Our target is the type VI secretion system amidase effector protein 4 from Sphingobacteriaceae.

Here is its sequence: MPLSLPSFTDLRVNYPATSSELVKATIGGAVNVAYITNTCVVRMSKAFNYLGINNKTFTLNTPSWKYSTKQDLLVQEKAKVHAIPKRYPYTKKFETIAGADHKHYCFRVSEFFDYLSHKYKKPDLKVEKAVRDKFIPVTQLRAFQDKISGVSGIICFKTQFSDATGHFTLWDGKKCLYQDYFLDPRTSGIYLWIC

And here is the minibinder we start from: MSKKEADEIIKKVDDMTMKEAVKYMKKKFGDEADAFAQKLYDSAVKSGALPGSDPDKKYSPDEIMAYAMQYLLYLLEALR

A model of the two together, with the target as the first chain:
């Protein structure tokens, strides 16, 4: 059964745009650790875990999974081992860690990209480099920006950072709710899931 | 600058790697290349054409230069 992505309207309500340290501290539990330096998919996990003003109770990783107890959170923190009760049916690695709220949070961009693509749908719109180590041609970049103007959803920049392979945020049709990397020379692709 | 000249520059630079773009900028601006690129990058950030400063994402001088080049091409494309 194909699942529909949550709407942009529901996702934006609890999407955190505060500092990385505040995001981690607010979620707490195994999320509040120094080795998580790129919080972009932690923020997305928060938005999925708390949909809309009613805070519908889904967990990002799987709706059917049972949450770990406080003891499981302690074990994860001490061993730095993620609680992955089962691989998603597509055999892709998808690691999550538990917040103090006992919900699951993804923190790796490539895994969240695969999760969205397999669980829900492939990106509706994209622009990519034709050749590794070259820029996205500015003509194609501007054409892509025109195509996504006025269309809301989840946007991903595949940007080669020192601490991550990209950046996820929400796109309101005019701007990203956090940071964008359209012109970053390290960006190899830009992808939008309309929702 | 004419529309044809802008098109030729965009076409040439869009086919460059980051390493090639850095060489091109250094040849064009000589010893002042790094300072020029930094000034252009700072202007782009201030104008909102780029994300504001990201204290968790630092750029090397060569990356700043590549960023500045991409921004110039982006402006040229918008003016065509």

Every structure and binding outcome you will hear about is a computer prediction, with nothing measured at the bench.

We begin with binder Asp15 to Glu. The aspartate sits in the first helix, where it makes a salt bridge and a backbone hydrogen bond with target Lys134. Computed binding stays about the same, so the starting sequence remains our working design. Glutamate keeps the backbone bond but loses the salt bridge, which suggests that this charge pair contributes little.

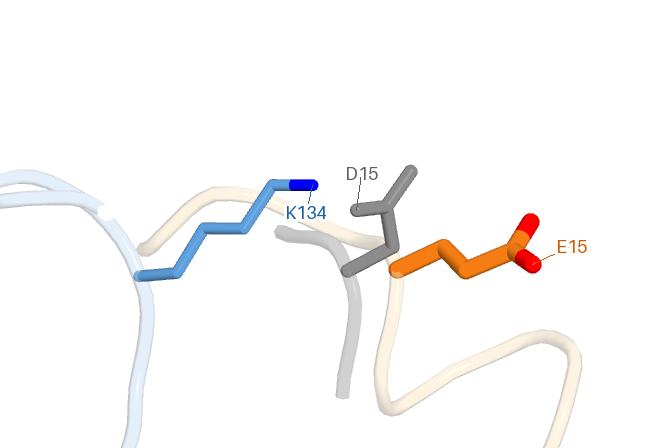
Binder Asp15 to Glu beside target Lys134, with the old side chain gray, the new one orange and the target's residues blue. These views use one predicted model apiece and draw its polar contacts as dashes; the description keeps to bonds found in a majority of the models.

The next round takes binder Lys57 to Tyr. From its loop, the lysine rests against target Phe161 and pairs with the charge of target Asp163. The prediction hardly moves, and we keep lysine. The tyrosine gives up both partners and lies against target Arg186 instead, so one set of contacts may simply be standing in for another.

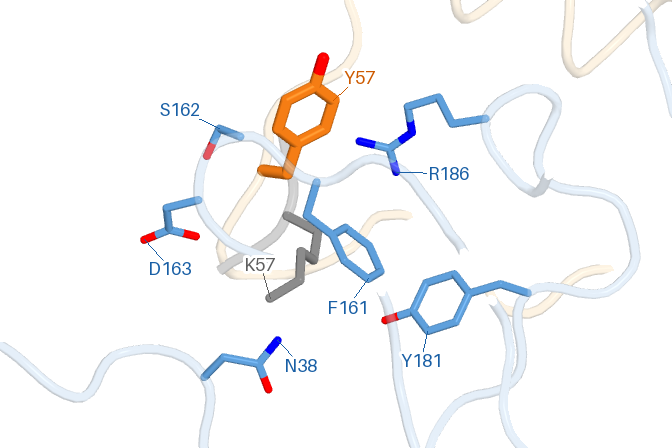
Binder Lys57 to Tyr, with target residues including Phe161, Asp163 and Arg186.

Next door in that loop, we try binder Asp56 to Asn. The aspartate only grazes target Ser20 and Thr37. There is no real predicted gain or loss, and the edit is set aside. Asparagine finds no lasting contact with the target. Elsewhere, some contacts form and others break, but the charge at this position appears to matter little.

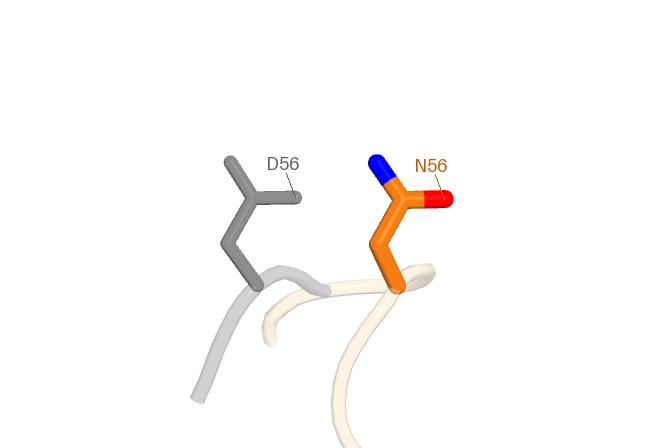
Binder Asp56 to Asn, with the old binder laid onto the new pose and no target residue near enough to draw.

Now consider binder Met16 to Ser, in the loop after the first helix. The methionine makes only glancing contact with target Asp133, Lys134 and Phe135. Computed binding goes down sharply, so methionine stays. The serine variant cannot be placed on the target with confidence, and such faint contacts do not explain so large a loss. Perhaps the long, nonpolar side chain supports the binder's own fold, holding its neighbors where they can meet the target.

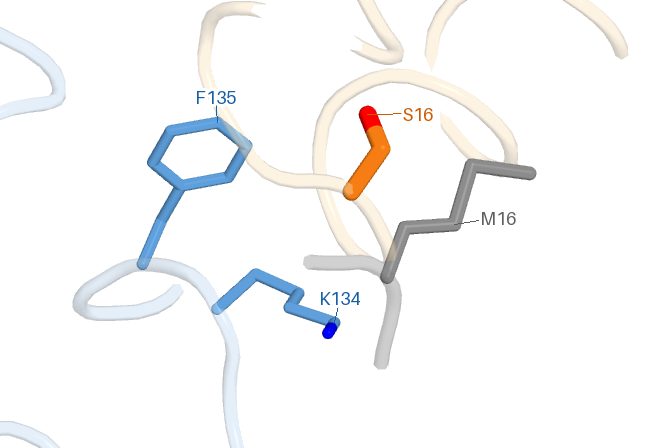
Binder Met16 to Ser near target Lys134 and Phe135.

We move to binder Ala49 to Val, a loop position that just brushes target Leu183. This variant is predicted to bind about as tightly as the working design, and we leave it behind. Valine, too, only brushes the leucine, so its extra bulk probably buries little more surface. A hydrogen bond appears between binder Tyr74 and target Arg142, without evident benefit.

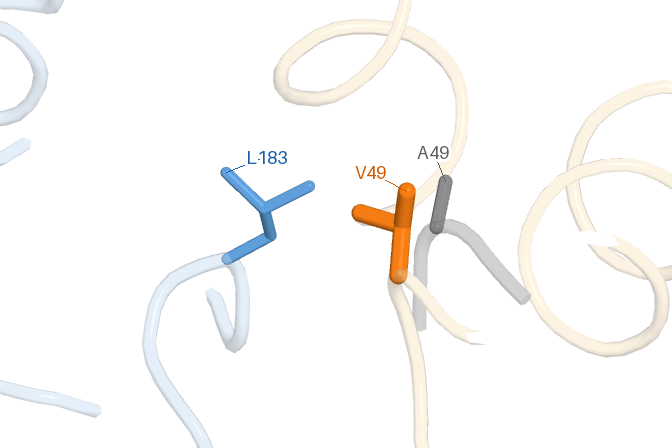
Binder Ala49 to Val next to target Leu183.

On the binder's fourth helix, the edit is Ala78 to Asp. The alanine is just within reach of target Arg142. Computed binding holds level, and alanine is retained. The aspartate does form a salt bridge with that arginine, and binder Arg80 gains a hydrogen bond to target Thr139. At the rim of an interface, such polar contacts may only repay the cost of displacing water.

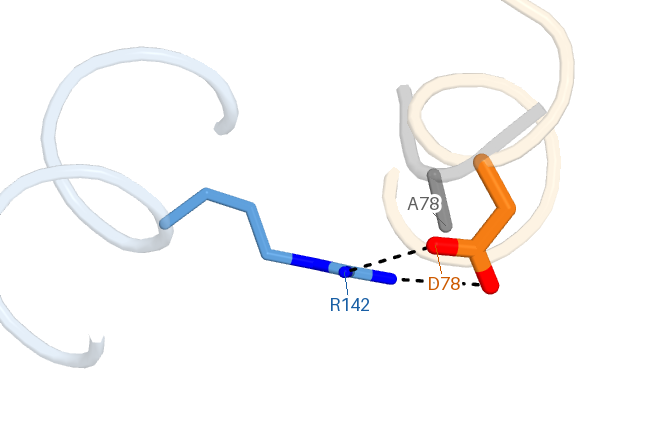
Binder Ala78 to Asp alongside target Arg142.

Back in the loop after the first helix, we have binder Thr17 to Ala. The threonine leans on target Asp133. The predicted effect is negligible, so the working design stands. Alanine only skims target Asp133 and Lys134, and binder Asp15 loses its salt bridge to that lysine. As in the opening round, the bridge looks dispensable.

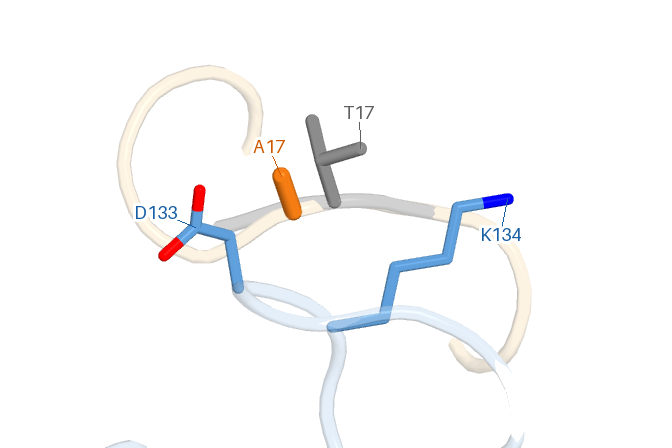
Binder Thr17 to Ala with target Asp133 and Lys134.

Now take binder Asp14 to Glu, in the first helix. The aspartate sits against target Pro137 and hydrogen bonds to the backbone of target Val138. Computed binding goes up, and Glu14 enters the working design. Glutamate makes those same contacts. Meanwhile, binder Leu73 shifts from target Val138 to Phe135, and binder Lys57 comes near the like charge of target Arg186. The contacts offer no clear explanation, though the longer side chain may reach the backbone with less strain.

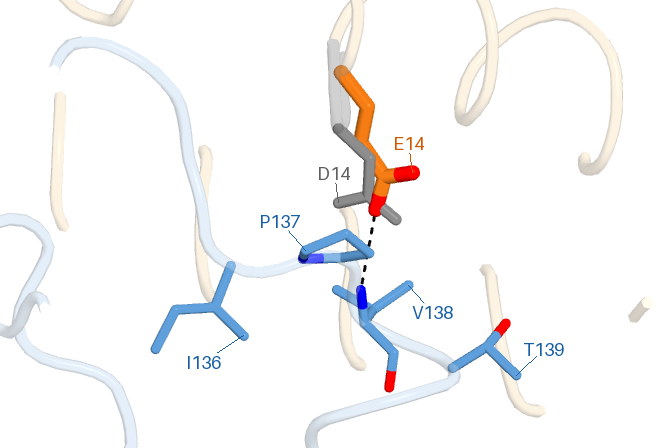
Binder Asp14 to Glu along target Ile136, Pro137, Val138 and Thr139.

With Glu14 in place, we try binder Tyr74 to Glu. This tyrosine, on the fourth helix, lies against target Arg142, Gln145 and Leu183, with a hydrogen bond to Gln145 and a backbone hydrogen bond to Arg142. The result is a large predicted loss, and we keep tyrosine. No reliable binding arrangement emerges for the variant. An acid might seem a natural partner for arginine, but it probably cannot replace the broad surface of an aromatic ring.

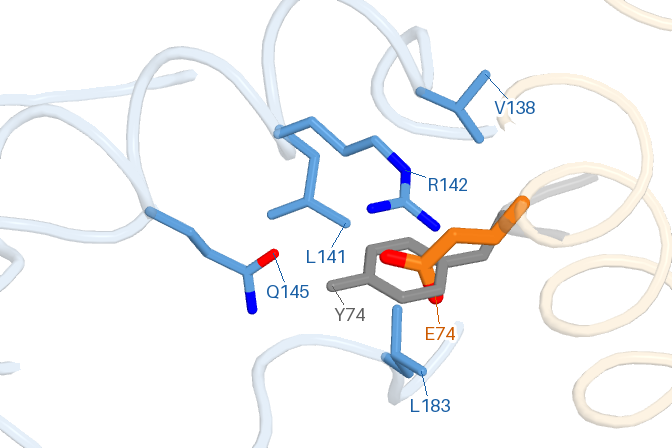
Binder Tyr74 to Glu, laid onto the earlier design's pose, with target residues including Arg142, Gln145 and Leu183.

At the same position comes binder Tyr74 to Asp, again replacing the ring that meets target Arg142, Gln145 and Leu183. This variant is predicted to bind far more weakly, and it is dropped. Its placement is also uncertain, so we cannot read new contacts from it. With both acids faring alike, the likely trouble is losing the ring and bringing a charge to a partly nonpolar surface.

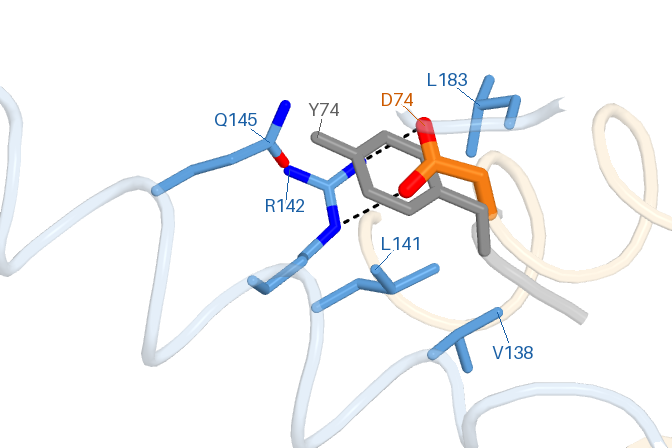
Binder Tyr74 to Asp among target Val138, Leu141, Arg142, Gln145 and Leu183.

We return to an earlier position with binder Met16 to Asp. In the working design, the methionine has just a slight contact with target Lys134. The edit is predicted to destabilize the complex severely, and it is not kept. As with serine, the prediction cannot settle on where the binder sits. Both replacements are smaller and polar, which fits the idea that methionine provides nonpolar support within the binder.

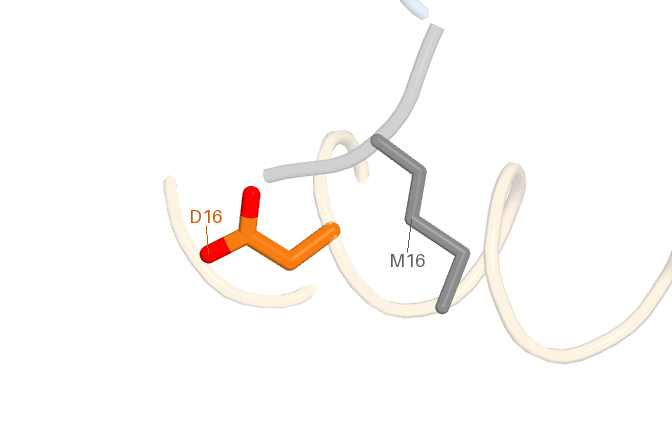
Binder Met16 to Asp, laid onto the earlier design's pose, with no target residue near enough to draw.

Next is binder Leu73 to Phe, on the fourth helix, where the leucine now nestles against target Phe135. Computed binding goes down, so leucine remains. The new ring contacts target Val138 instead. Binder Glu14 loses its hold on target Pro137 and the Val138 backbone, and binder Glu77 loses its hydrogen bond to target Thr139. The bulkier side chain plausibly crowds this patch and pushes its neighbors away from their partners.

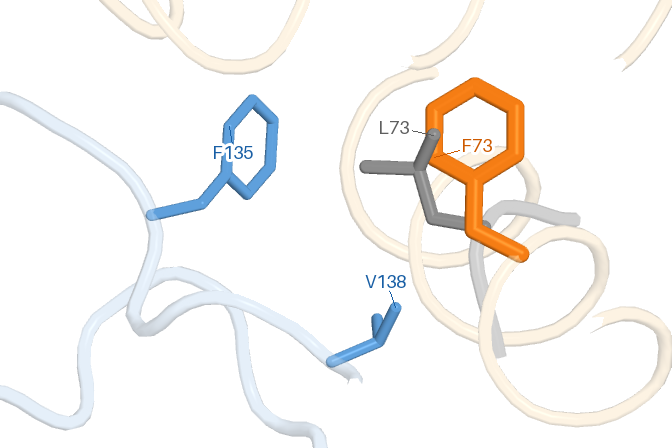
Binder Leu73 to Phe with target Phe135 and Val138.

In the first helix, we now make binder Asp15 to Tyr. Recall that the aspartate has a salt bridge and a backbone hydrogen bond with target Lys134. We get a predicted loss, and aspartate stays. Tyrosine preserves only the backbone bond, but so did glutamate, at no apparent cost. The likelier cause is the large ring disturbing the local fit: binder Thr17 now touches target Lys134, and binder Leu73 slips from target Phe135 back to Val138.

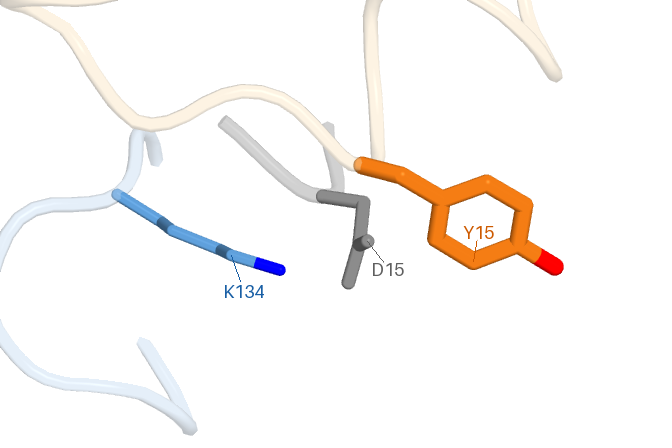
Binder Asp15 to Tyr beside target Lys134.

Now binder Tyr67 to Phe, which removes a hydroxyl on the fourth helix. The tyrosine hydrogen bonds to target Asp184 and Arg186 and presses against Asp184 and Pro185. The variant is predicted to bind more tightly, so Phe67 joins Glu14 in the working design. The ring keeps its packing without the hydrogen bonds. Elsewhere, binder Ala21 parts from target Phe135, and binder Lys57 from target Phe161. One reading is that the ring does the useful work, while the hydroxyl's bonds did not repay taking it out of water.

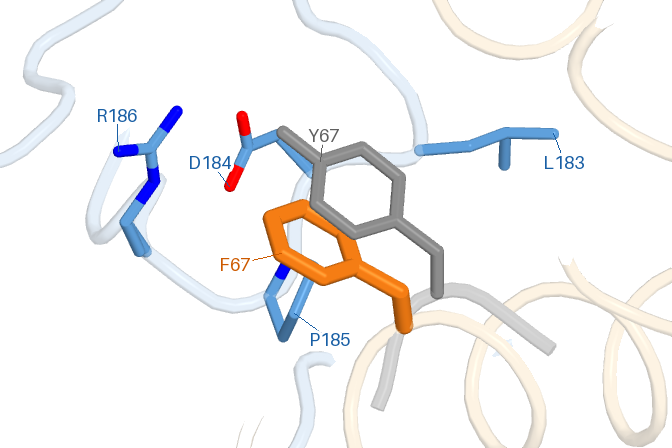
Binder Tyr67 to Phe by target Leu183, Asp184, Pro185 and Arg186.

Farther along that helix is binder Glu77 to Asp. The glutamate touches target Val138, Thr139 and Arg142, and hydrogen bonds to the threonine. This edit is predicted to stabilize the complex, and we carry it forward. Aspartate stays against Val138, lets go of Thr139 and forms a salt bridge with Arg142. The shorter side chain may position its charge better, although contacts gained elsewhere could contribute: binder Pro51 meets target Gln179, and binder Tyr59 touches and hydrogen bonds to target Arg186.

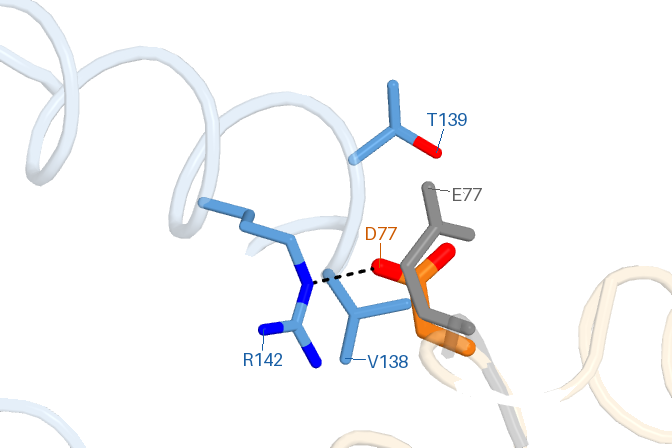
Binder Glu77 to Asp with target Val138, Thr139 and Arg142.

That brings us to the best design overall, which combines Asp14 to Glu, Tyr67 to Phe and Glu77 to Asp. It is predicted to bind far more tightly than the starting binder, and its interface is modelled with confidence.

Here is its sequence: MSKKEADEIIKKVEDMTMKEAVKYMKKKFGDEADAFAQKLYDSAVKSGALPGSDPDKKYSPDEIMAFAMQYLLYLLDALR

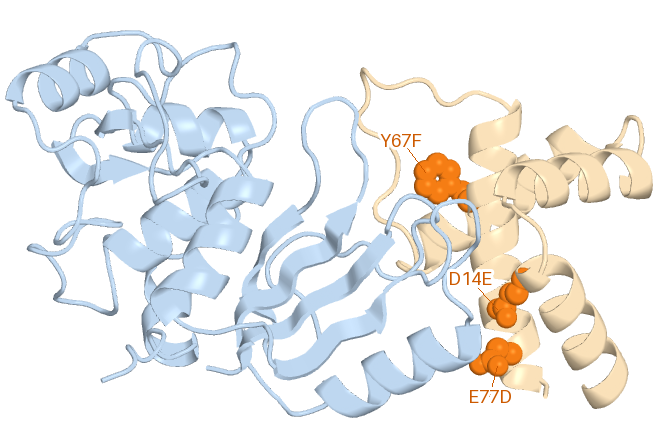
The whole final complex, with the target pale blue, the binder pale orange and the side chains that differ from the start as orange spheres.

So what does this target want from a binder? The predictions favor close, largely nonpolar packing over target Phe135, Val138, Leu183 and Pro185. In the final complex, binder Val13, Met18, Met69, Gln70 and Leu73 gather around target Phe135. On the binder's fourth helix, the preferred side chains are phenylalanine at 67 against target Pro185, leucine at 73, and tyrosine at 74 spanning target Arg142, Gln145 and Leu183.

Around that packing, the predictions favor acids of a particular length: glutamate at binder position 14 for the backbone of target Val138, and aspartate at 77 for target Arg142. Binder Asp15 and Met18 add backbone hydrogen bonds to target Lys134 and Asp133, respectively. An extra salt bridge does not guarantee a predicted gain, and the edits tried at binder positions 17, 49, 56, 57 and 78 make little difference.

To preserve computed binding, avoid acids at binder position 74 and bulky rings at 15 and 73. And keep methionine at 16, where small polar replacements bring large predicted losses even though the residue scarcely meets the target.